Walking a nanobody across the surface of a MoaD family protein

The starting design is a nanobody, a single antibody domain of 117 residues, modelled against a MoaD family protein from Methanosarcinaceae; the target sequence may be only one domain of that protein. MoaD proteins are small, ubiquitin-like folds best known for carrying sulfur in molybdenum cofactor synthesis. The structures here are computed, and a computation also judged whether each change raised, lowered or preserved binding; nothing was measured. Residues are numbered sequentially along each chain, not by an antibody scheme.

Target sequence: MANVKVKLFANLREIAQTSSLSLTGDSVKEVLLSLTEQYPALKELVFEAGTDAKLCGYINVFLNGNNIKHMEGLETVLSDDDELGIFPPVSGG

Starting nanobody: QVQLQESGGGLVQAGGSLRLSCAASGSIDDNFLLGWYRQAPGKQRELVAVIHRDYINYADSVKGRFTISRDNAKNTVYLQMDSLRPEDTAVYYCNAIDLSDGFAEYWGQGTQVTVSS

Co-folded model of the target and the binder:
């Protein structure tokens, strides 16, 4: 499993009481599941209600400068020392 | 390193308009996520608008009234604020995040916007 640094922005920092943490996972989905398990209040901001299989359509997740919506989305494969930046929806999320 | 300098704040009557500018002291390229935040007295700093390449988002409270834009030639990001309301009163901060490596984050000093009724 890859060790990944996750950086939180905007109100996500206040909900998690941190701006950065390290998580493990082989895919963006696995890392985001670990994140929302550790911080349940983030779950409905990150995933669509009632599922952990679909990212909220207005959240932005960047992997090393690239939005994952232009990659493989939640199935994007991660490597050690990858960095994810997570930005909440600004307009109604 | 990047330094950000806001301008354009001031006192305006409700219904009026202001345009905030944020000049960057260094090259910001299309790998930067640029944004405006605001903080009213006694409240948490909140995200108002962001822009990165073709992706633009706004807080629900300002959608339809505020417009974020950038001018790459002038190395400047703008917030056009129309139909201002007293609840828009806050210190507005420019923010830039280098998405290409490390998510390095830069803030301006803030500019006061006061909307009177």
């Amino acid at each position: 499993m890859a060790n990944v640094k996750v950086k939180l922005f905007a109100n996500l920092r206040e909900i998690a009481q941190t701006s950065s943490l390290s998580l493990t996972g082989d895919s963006v989905k696995e890392v985001l599941l670990s994140l929302t398990e550790q911080y349940p209040a983030l779950k409905e901001l990150v995933f669509e209600a009632g599922t952990d299989a679909k990212l909220c359509g207005y959240i932005n997740v960047f992997l090393n400068g690239n939005n994952i919506k232009h990659m493989e989305g939640l199935e994007t494969v991660l490597s050690d020392d990858d960095e994810l930046g997570i930005f909440p929806p600004v307009s109604g999320g | 390193q990047v330094q950000l300098q806001e301008s354009g704040g001031g006192l305006v009557q409700a219904g009026g308009s202001l345009r905030l500018s944020c000049a960057a002291s260094g090259s910001i390229d299309d790998n930067f996520l640029l944004g405006w935040y605001r903080q009213a007295p006694g409240k948490q700093r909140e995200l108002v608008a962001v822009i990165h390449r073709d992706y633009i988002n706004y807080a629900d409270s300002v959608k339809g009234r505020f417009t974020i834009s950038r001018d790459n030639a002038k190395n400047t990001v703008y917030l056009q604020m129309d139909s201002l309301r007293p609840e828009d009163t806050a210190v507005y901060y420019c923010n830039a995040i280098d998405l290409s490596d490390g998510f390095a984050e830069y803030w301006g000093q803030g500019t006061q916007v006061t909307v009177s009724s």

In its modelled pose, the nanobody laid its third binding loop (CDR3) across an exposed patch of the target's strands. Binder F103 sat deepest in the contacts, against target K7, F9, F62, E83, L84 and G85. Nearby, binder L99 packed on target F62 and F87, and its backbone hydrogen-bonded to the backbone of target G65. Binder I97 lay on F9 and F87, the backbone of binder G102 hydrogen-bonded to K7, and binder E105 touched F9 while forming a salt bridge with R13. From CDR1, binder L33 reached F62 and F87. On the other side, binder Y37, Q44, L47, N57 and D60 met target A10, E14 and the loop from V90 to G92.

Each step below tried one swap on the best design so far, the incumbent. A swap was carried forward only if the new design ranked above it.

Step 1 was F103E, in CDR3. The phenylalanine it replaced lay against target K7, F9, F62, E83, L84 and G85, a mostly greasy setting with charged residues at hand. The variant was inferior by the score, so the starting design remained the incumbent. The model gave no reliable placement for E103, so its contacts can't be read. A likely reason is that a negative charge is poorly suited to a site lined by F9 and F62, with the like-charged E83 close by.

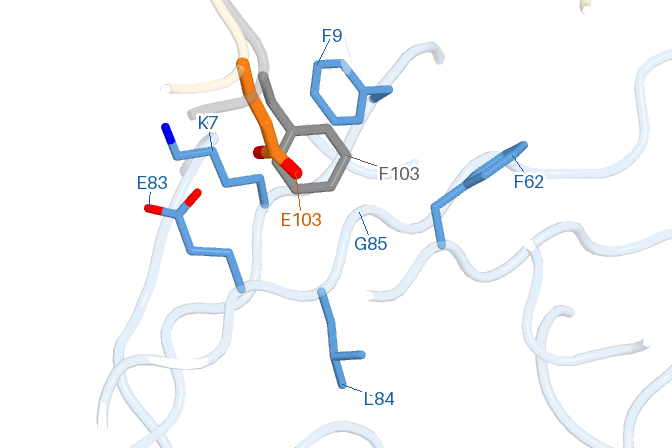
F103E, with the new side chain (orange) laid onto the earlier design's pose over the old one (gray), beside target residues K7, F9, F62, E83, L84 and G85 (blue). These views use one predicted model apiece and draw its polar contacts as dashes; the discussion ignores those that don't recur across predictions.

Step 2 returned to the same position with F103L. This swap kept the side chain hydrophobic but gave up the aromatic ring that had touched K7, F9, F62, E83, L84 and G85. By the score, F103L was inferior too, and the incumbent stood. Once more the new residue had no trustworthy pose. Leucine is greasy, so polarity can't be the objection; perhaps the flat ring of phenylalanine covers this patch better.

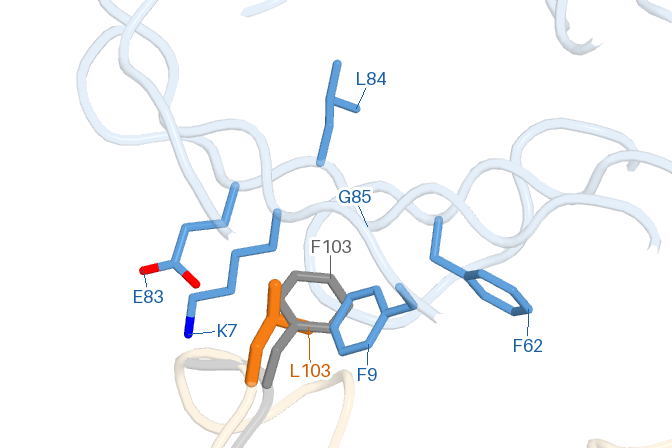
F103L, shown with target residues K7, F9, F62, E83, L84 and G85.

Step 3 was A59V, at the end of CDR2. Alanine 59 sat at the rim, making only slight contact with target V90. The larger valine came out level with the incumbent, which was therefore kept. V59 also only grazed V90, so the added bulk found little new surface, which probably explains the lack of change.

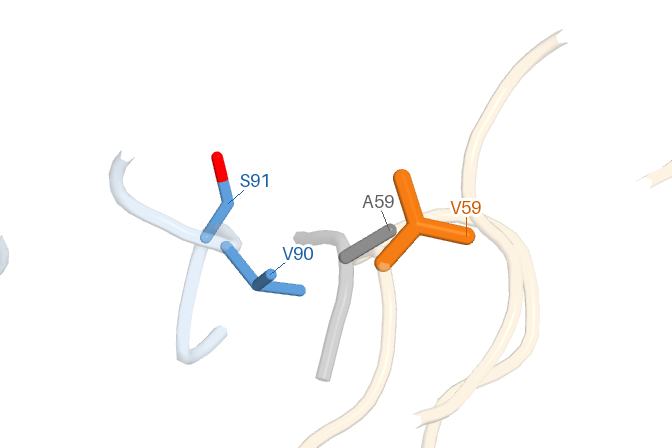
A59V, shown with target residues V90 and S91.

Step 4 was L99Y, in CDR3. Leucine 99 packed on target F62 and F87, while its backbone held a hydrogen bond to the backbone of G65. The tyrosine variant was ranked inferior by the score, and the starting design stayed in place. Y99 was not placed with confidence, so what became of those contacts is unknown. The bulkier, partly polar side chain may not fit where leucine did.

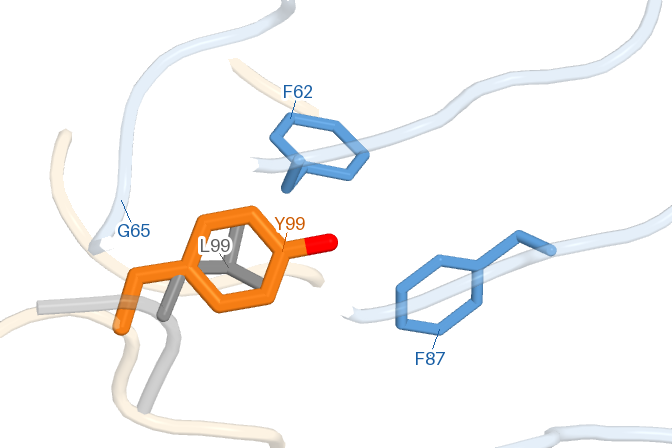
L99Y, laid onto the earlier design's pose, with target residues F62, G65 and F87.

Step 5 was H52V, in CDR2. Histidine 52 made only a marginal contact with target F62. The valine design was superior by the score and became the new incumbent. V52 now packed on F62, and the side chain of the neighboring binder residue R53 gained a hydrogen bond to the backbone of target G65. A nonpolar side chain suits a phenylalanine better than a polar one does, which may account for part of the gain; the new R53 bond could account for some as well.

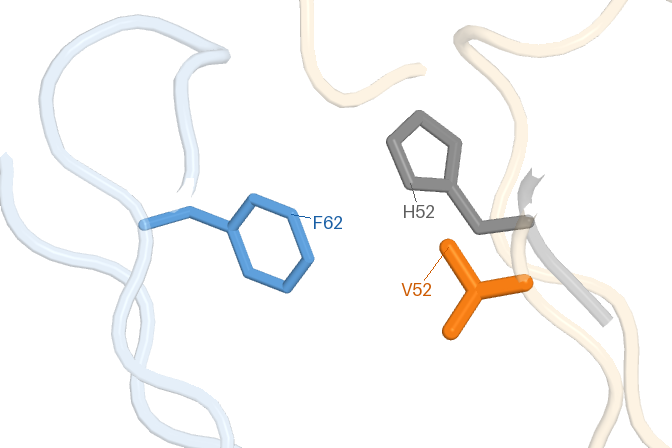
H52V, shown with target residue F62.

Step 6 was Y58L, also in CDR2. Tyrosine 58 lay at the edge of the interface, with a light touch on target V90. The swap made no real difference by the score, and the H52V design remained the incumbent. L58 had the same light touch on V90. With so little contact before or after, the side chain here probably contributes little to the predicted binding.

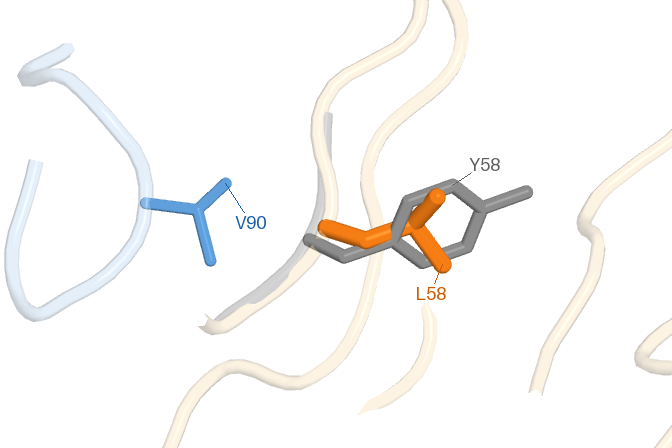
Y58L, shown with target residue V90.

Step 7 was S100R, in CDR3. Serine 100 was small and polar, and it just reached target G65. With arginine there, the design was superior by the score, and H52V/S100R became the incumbent. Yet R100 made only faint contacts, with N64 and G65. These don't explain the size of the gain, and the model shows no salt bridge for the new positive charge, so the reason stays open.

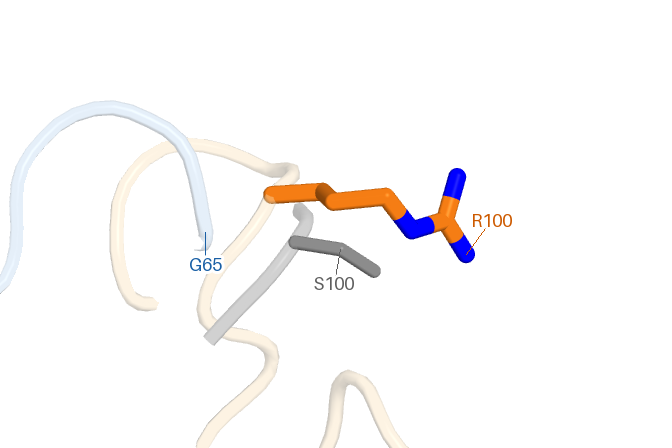
S100R, shown with target residue G65.

Step 8 was E105D, near the end of CDR3. Glutamate 105 packed on target F9 and formed a salt bridge with R13. Aspartate carries the same negative charge on a side chain one carbon shorter. The variant was far inferior by the score, and H52V/S100R was retained. D105 had no dependable pose. Since the charge was preserved, the shorter reach is the likeliest problem.

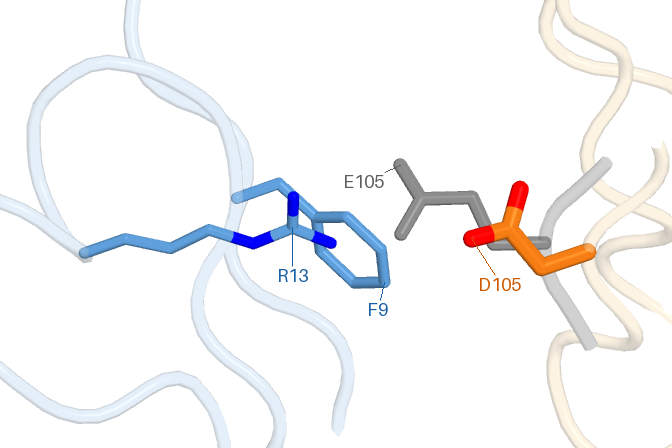
E105D, shown with target residues F9 and R13.

Step 9 was E105V, which replaced the same glutamate, with its F9 contact and its R13 salt bridge, by an uncharged, hydrophobic side chain. The incumbent held its place, because this design was far inferior by the score. The model could not settle V105 in a confident position. Valine could still favor F9, but it can't pair with the positive charge of R13, and that loss probably matters more.

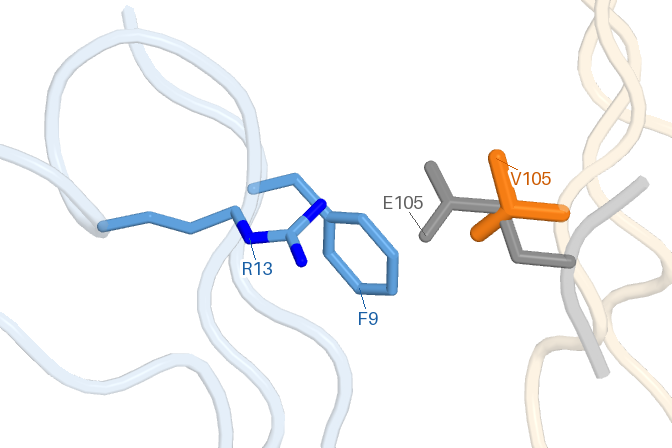
E105V, shown with target residues F9 and R13.

Step 10 was F103G. In the incumbent, F103 touched target F87 in addition to K7, F9, F62, E83, L84 and G85, and glycine removes the whole side chain. Judged by the score, the result was far inferior, and nothing was carried forward. G103 was left without a confident pose. The simplest inference is that the hydrophobic contacts went with the ring and nothing replaced them.

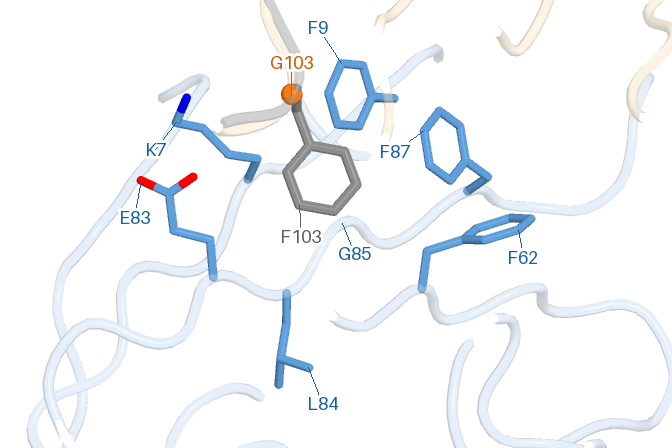
F103G, laid onto the earlier design's pose, with target residues K7, F9, F62, E83, L84, G85 and F87.

Step 11 was F103Y, a much finer change: the aromatic ring stayed and gained a single hydroxyl group, facing the same target residues, K7, F9, F62, E83, L84, G85 and F87. Even so, the design was far inferior by the score, and H52V/S100R went on as the incumbent. No reliable contacts were modelled for Y103. The ring itself was kept, so the extra size or polarity of the hydroxyl is the probable cause.

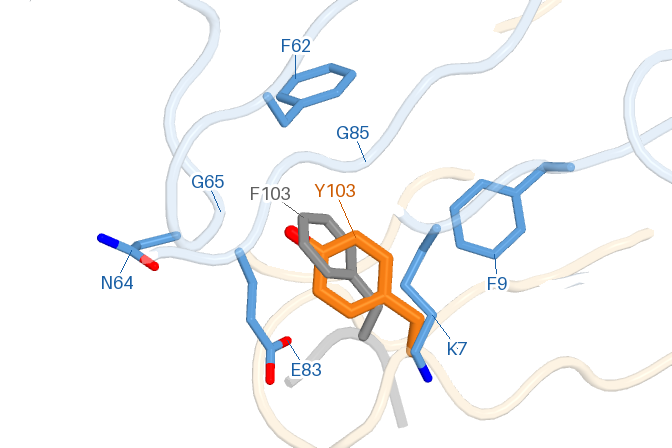
F103Y, shown with target residues K7, F9, F62, N64, G65, E83 and G85.

Step 12 was L99I. Leucine 99 still packed on target F62 and F87, with its backbone bonded to that of G65. Isoleucine has the same atoms in a different arrangement, branching closer to the backbone. The score put this variant far inferior, and it was dropped. Here the contacts could be read: I99 kept F62 and the backbone hydrogen bond and packed on G65, but no longer packed on F87, while binder Y37 gained a contact with target A10. The lost F87 contact is a plausible reason, though such a modest change in contacts may not explain so large a drop.

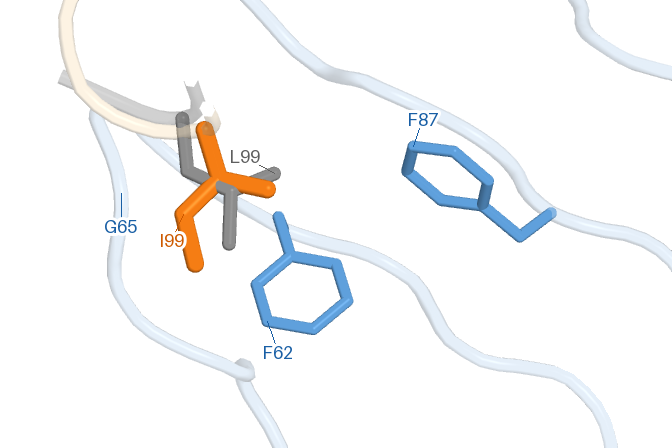
L99I, shown with target residues F62, G65 and F87.

Step 13 was F103H, which exchanged the phenylalanine ring for a smaller, polar one at the site formed by target K7, F9, F62, E83, L84, G85 and F87. This swap too was far inferior by the score, leaving the incumbent unchanged. H103 could not be placed confidently. Histidine is aromatic, so a flat ring alone seems not to be enough; its polarity is a likely handicap beside three phenylalanines.

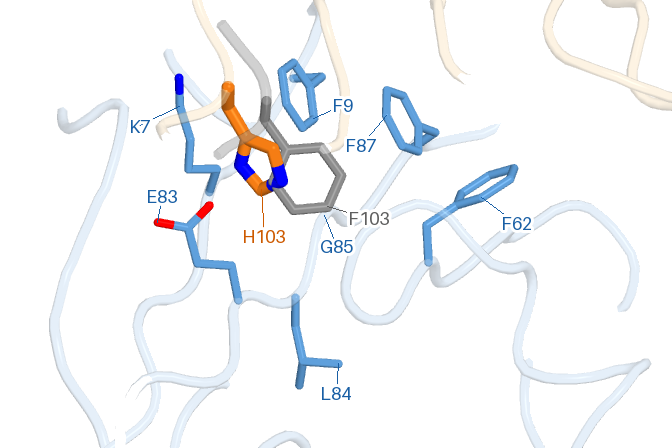
F103H, shown with target residues K7, F9, F62, E83, L84, G85 and F87.

Step 14 was E105S. It put a short, neutral, polar side chain where glutamate had packed on target F9 and paired with R13. The outcome was far inferior by the score, and the design was not adopted. S105 lacked a confident pose. Serine has neither the charge nor the length of glutamate, and losing the salt bridge is the likely cost.

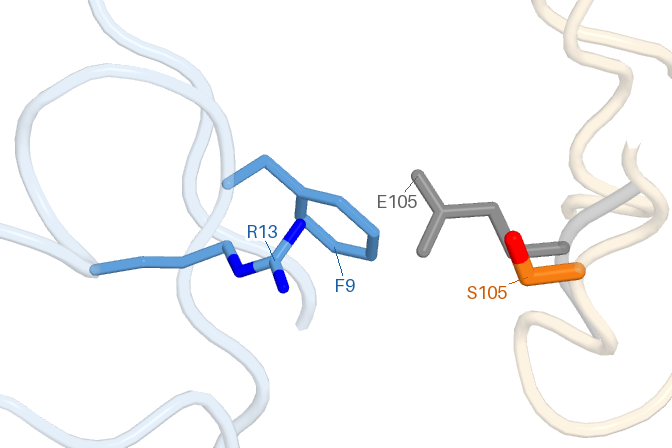
E105S, shown with target residues F9 and R13.

Step 15 was E105H, which offered a larger side chain, neutral or positively charged, in place of the glutamate that touched F9 and bridged to R13. By the score it was far inferior, and H52V/S100R was kept. The model did not commit to a position for H105. Histidine can't supply the negative charge that R13 had been paired with, which fits the result.

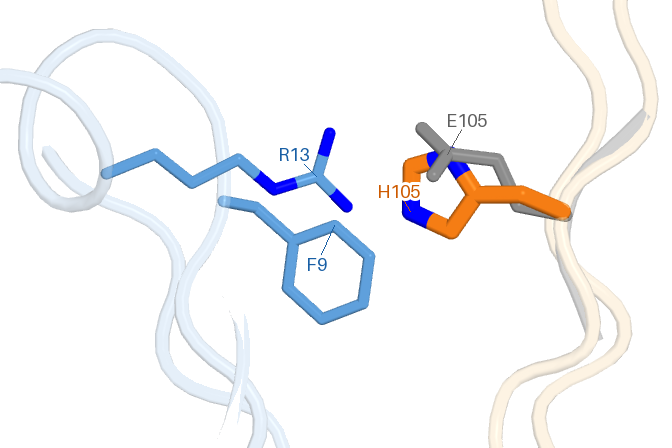
E105H, laid onto the earlier design's pose, with target residues F9 and R13.

Step 16 was L33Y, in CDR1. In the incumbent, leucine 33 packed on target F87 alone, its earlier contact with F62 no longer being present. The tyrosine design was far superior by the score, so L33Y/H52V/S100R became the incumbent. Y33 packed on both F62 and F87. A broad aromatic side chain can cover more of two neighboring phenylalanines than leucine can, which probably helped.

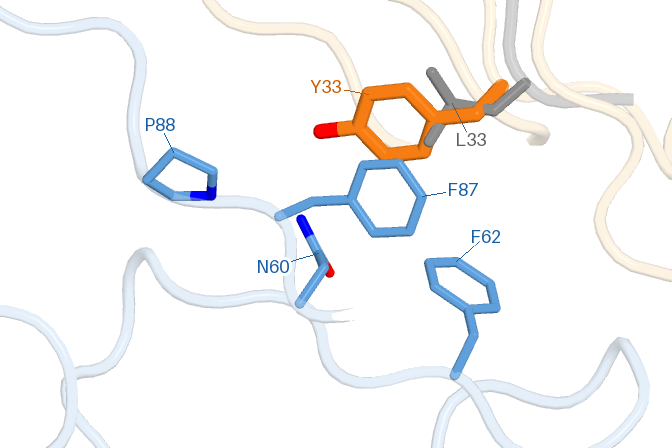
L33Y, shown with target residues N60, F62, F87 and P88.

Step 17 was L99F, in CDR3. Leucine 99 had its usual partners: F62 and F87 through packing, and G65 through the backbone hydrogen bond. Phenylalanine is hydrophobic like leucine, but larger and flat. The variant was far inferior by the score, and the incumbent stayed. F99 had no confident pose. Polarity is not the issue with this swap, so the size or shape of the ring is the more likely obstacle.

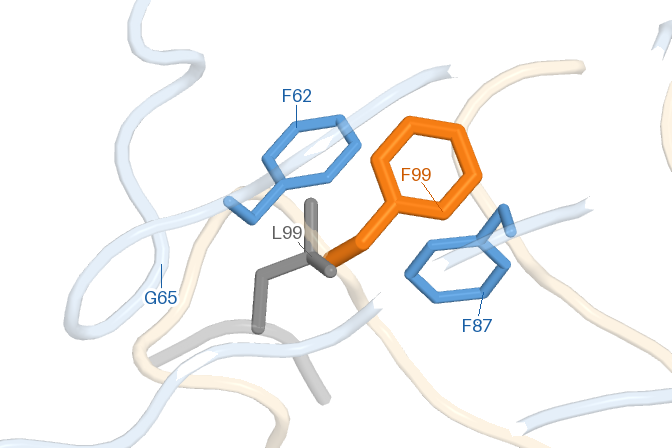
L99F, shown with target residues F62, G65 and F87.

Step 18 was N57Q, in CDR2. Asparagine 57 packed on target V90, and glutamine keeps the same amide group on a chain one carbon longer. The two designs were on a par by the score, so the incumbent was retained. Q57 packed on P89 as well as V90, and its side chain formed a hydrogen bond to the backbone of V90. Those added contacts brought no predicted advantage, and the model doesn't show why.

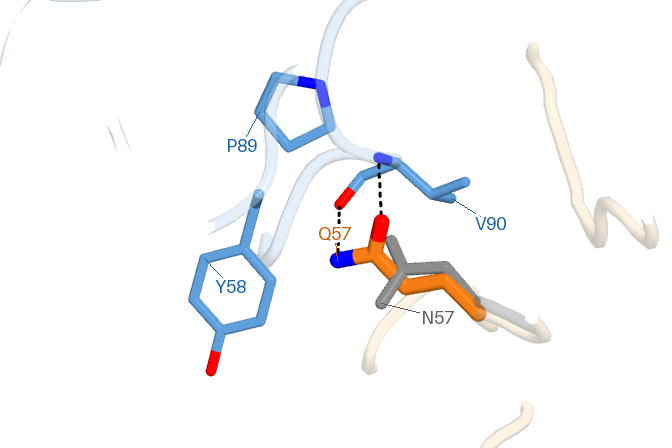
N57Q, shown with target residues Y58, P89 and V90.

The overall best was therefore L33Y/H52V/S100R, far superior to the starting design by the score.

Final nanobody: QVQLQESGGGLVQAGGSLRLSCAASGSIDDNFYLGWYRQAPGKQRELVAVIVRDYINYADSVKGRFTISRDNAKNTVYLQMDSLRPEDTAVYYCNAIDLRDGFAEYWGQGTQVTVSS

Its predicted interface is a confident one. Binder F103 still sits among K7, F9, F62, E83, L84, G85 and F87, with I97, L99, Y33 and V52 covering the neighboring phenylalanines. The R13 salt bridge and the backbone hydrogen bonds to K7 and G65 remain, as does the bond from the R53 side chain to the backbone of G65. Binder L47, V50 and N57 rest on V90, and D60 on G92.

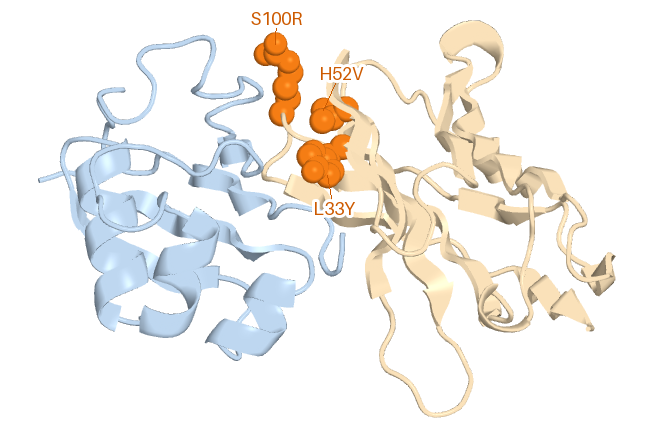
The whole final complex, with the target in pale blue, the nanobody in pale orange, and the side chains that differ from the start as orange spheres.

What does this target want from a binder? The predictions favor a hydrophobic center built over target F9, F62 and F87, with one well-placed negative charge at its edge. At position 103 they favor phenylalanine: glutamate, leucine, glycine, tyrosine and histidine were all inferior, so neither greasiness nor a ring was enough alone. At position 99 they favor leucine, since tyrosine, isoleucine and phenylalanine all lost ground; larger rings, and even a differently branched side chain of equal size, are best avoided. At position 105 they favor glutamate, whose charge and length both appear to matter opposite R13, as aspartate, valine, serine and histidine all fared far worse.

Around that center there was room to improve. An aromatic tyrosine at 33 and a small hydrophobic valine at 52 both packed on F62 and were predicted to help, though each rests on a single swap, and the valine came with a new R53 hydrogen bond. Arginine at 100 was also favored, for reasons the contacts leave unclear. Along the V90 edge, positions 57, 58 and 59 tolerated the one swap tried at each, with no predicted gain. The predictions thus favor leaving F103, L99 and E105 alone and looking for improvement in the residues around them, especially where a weak contact with a target phenylalanine could become a fuller one.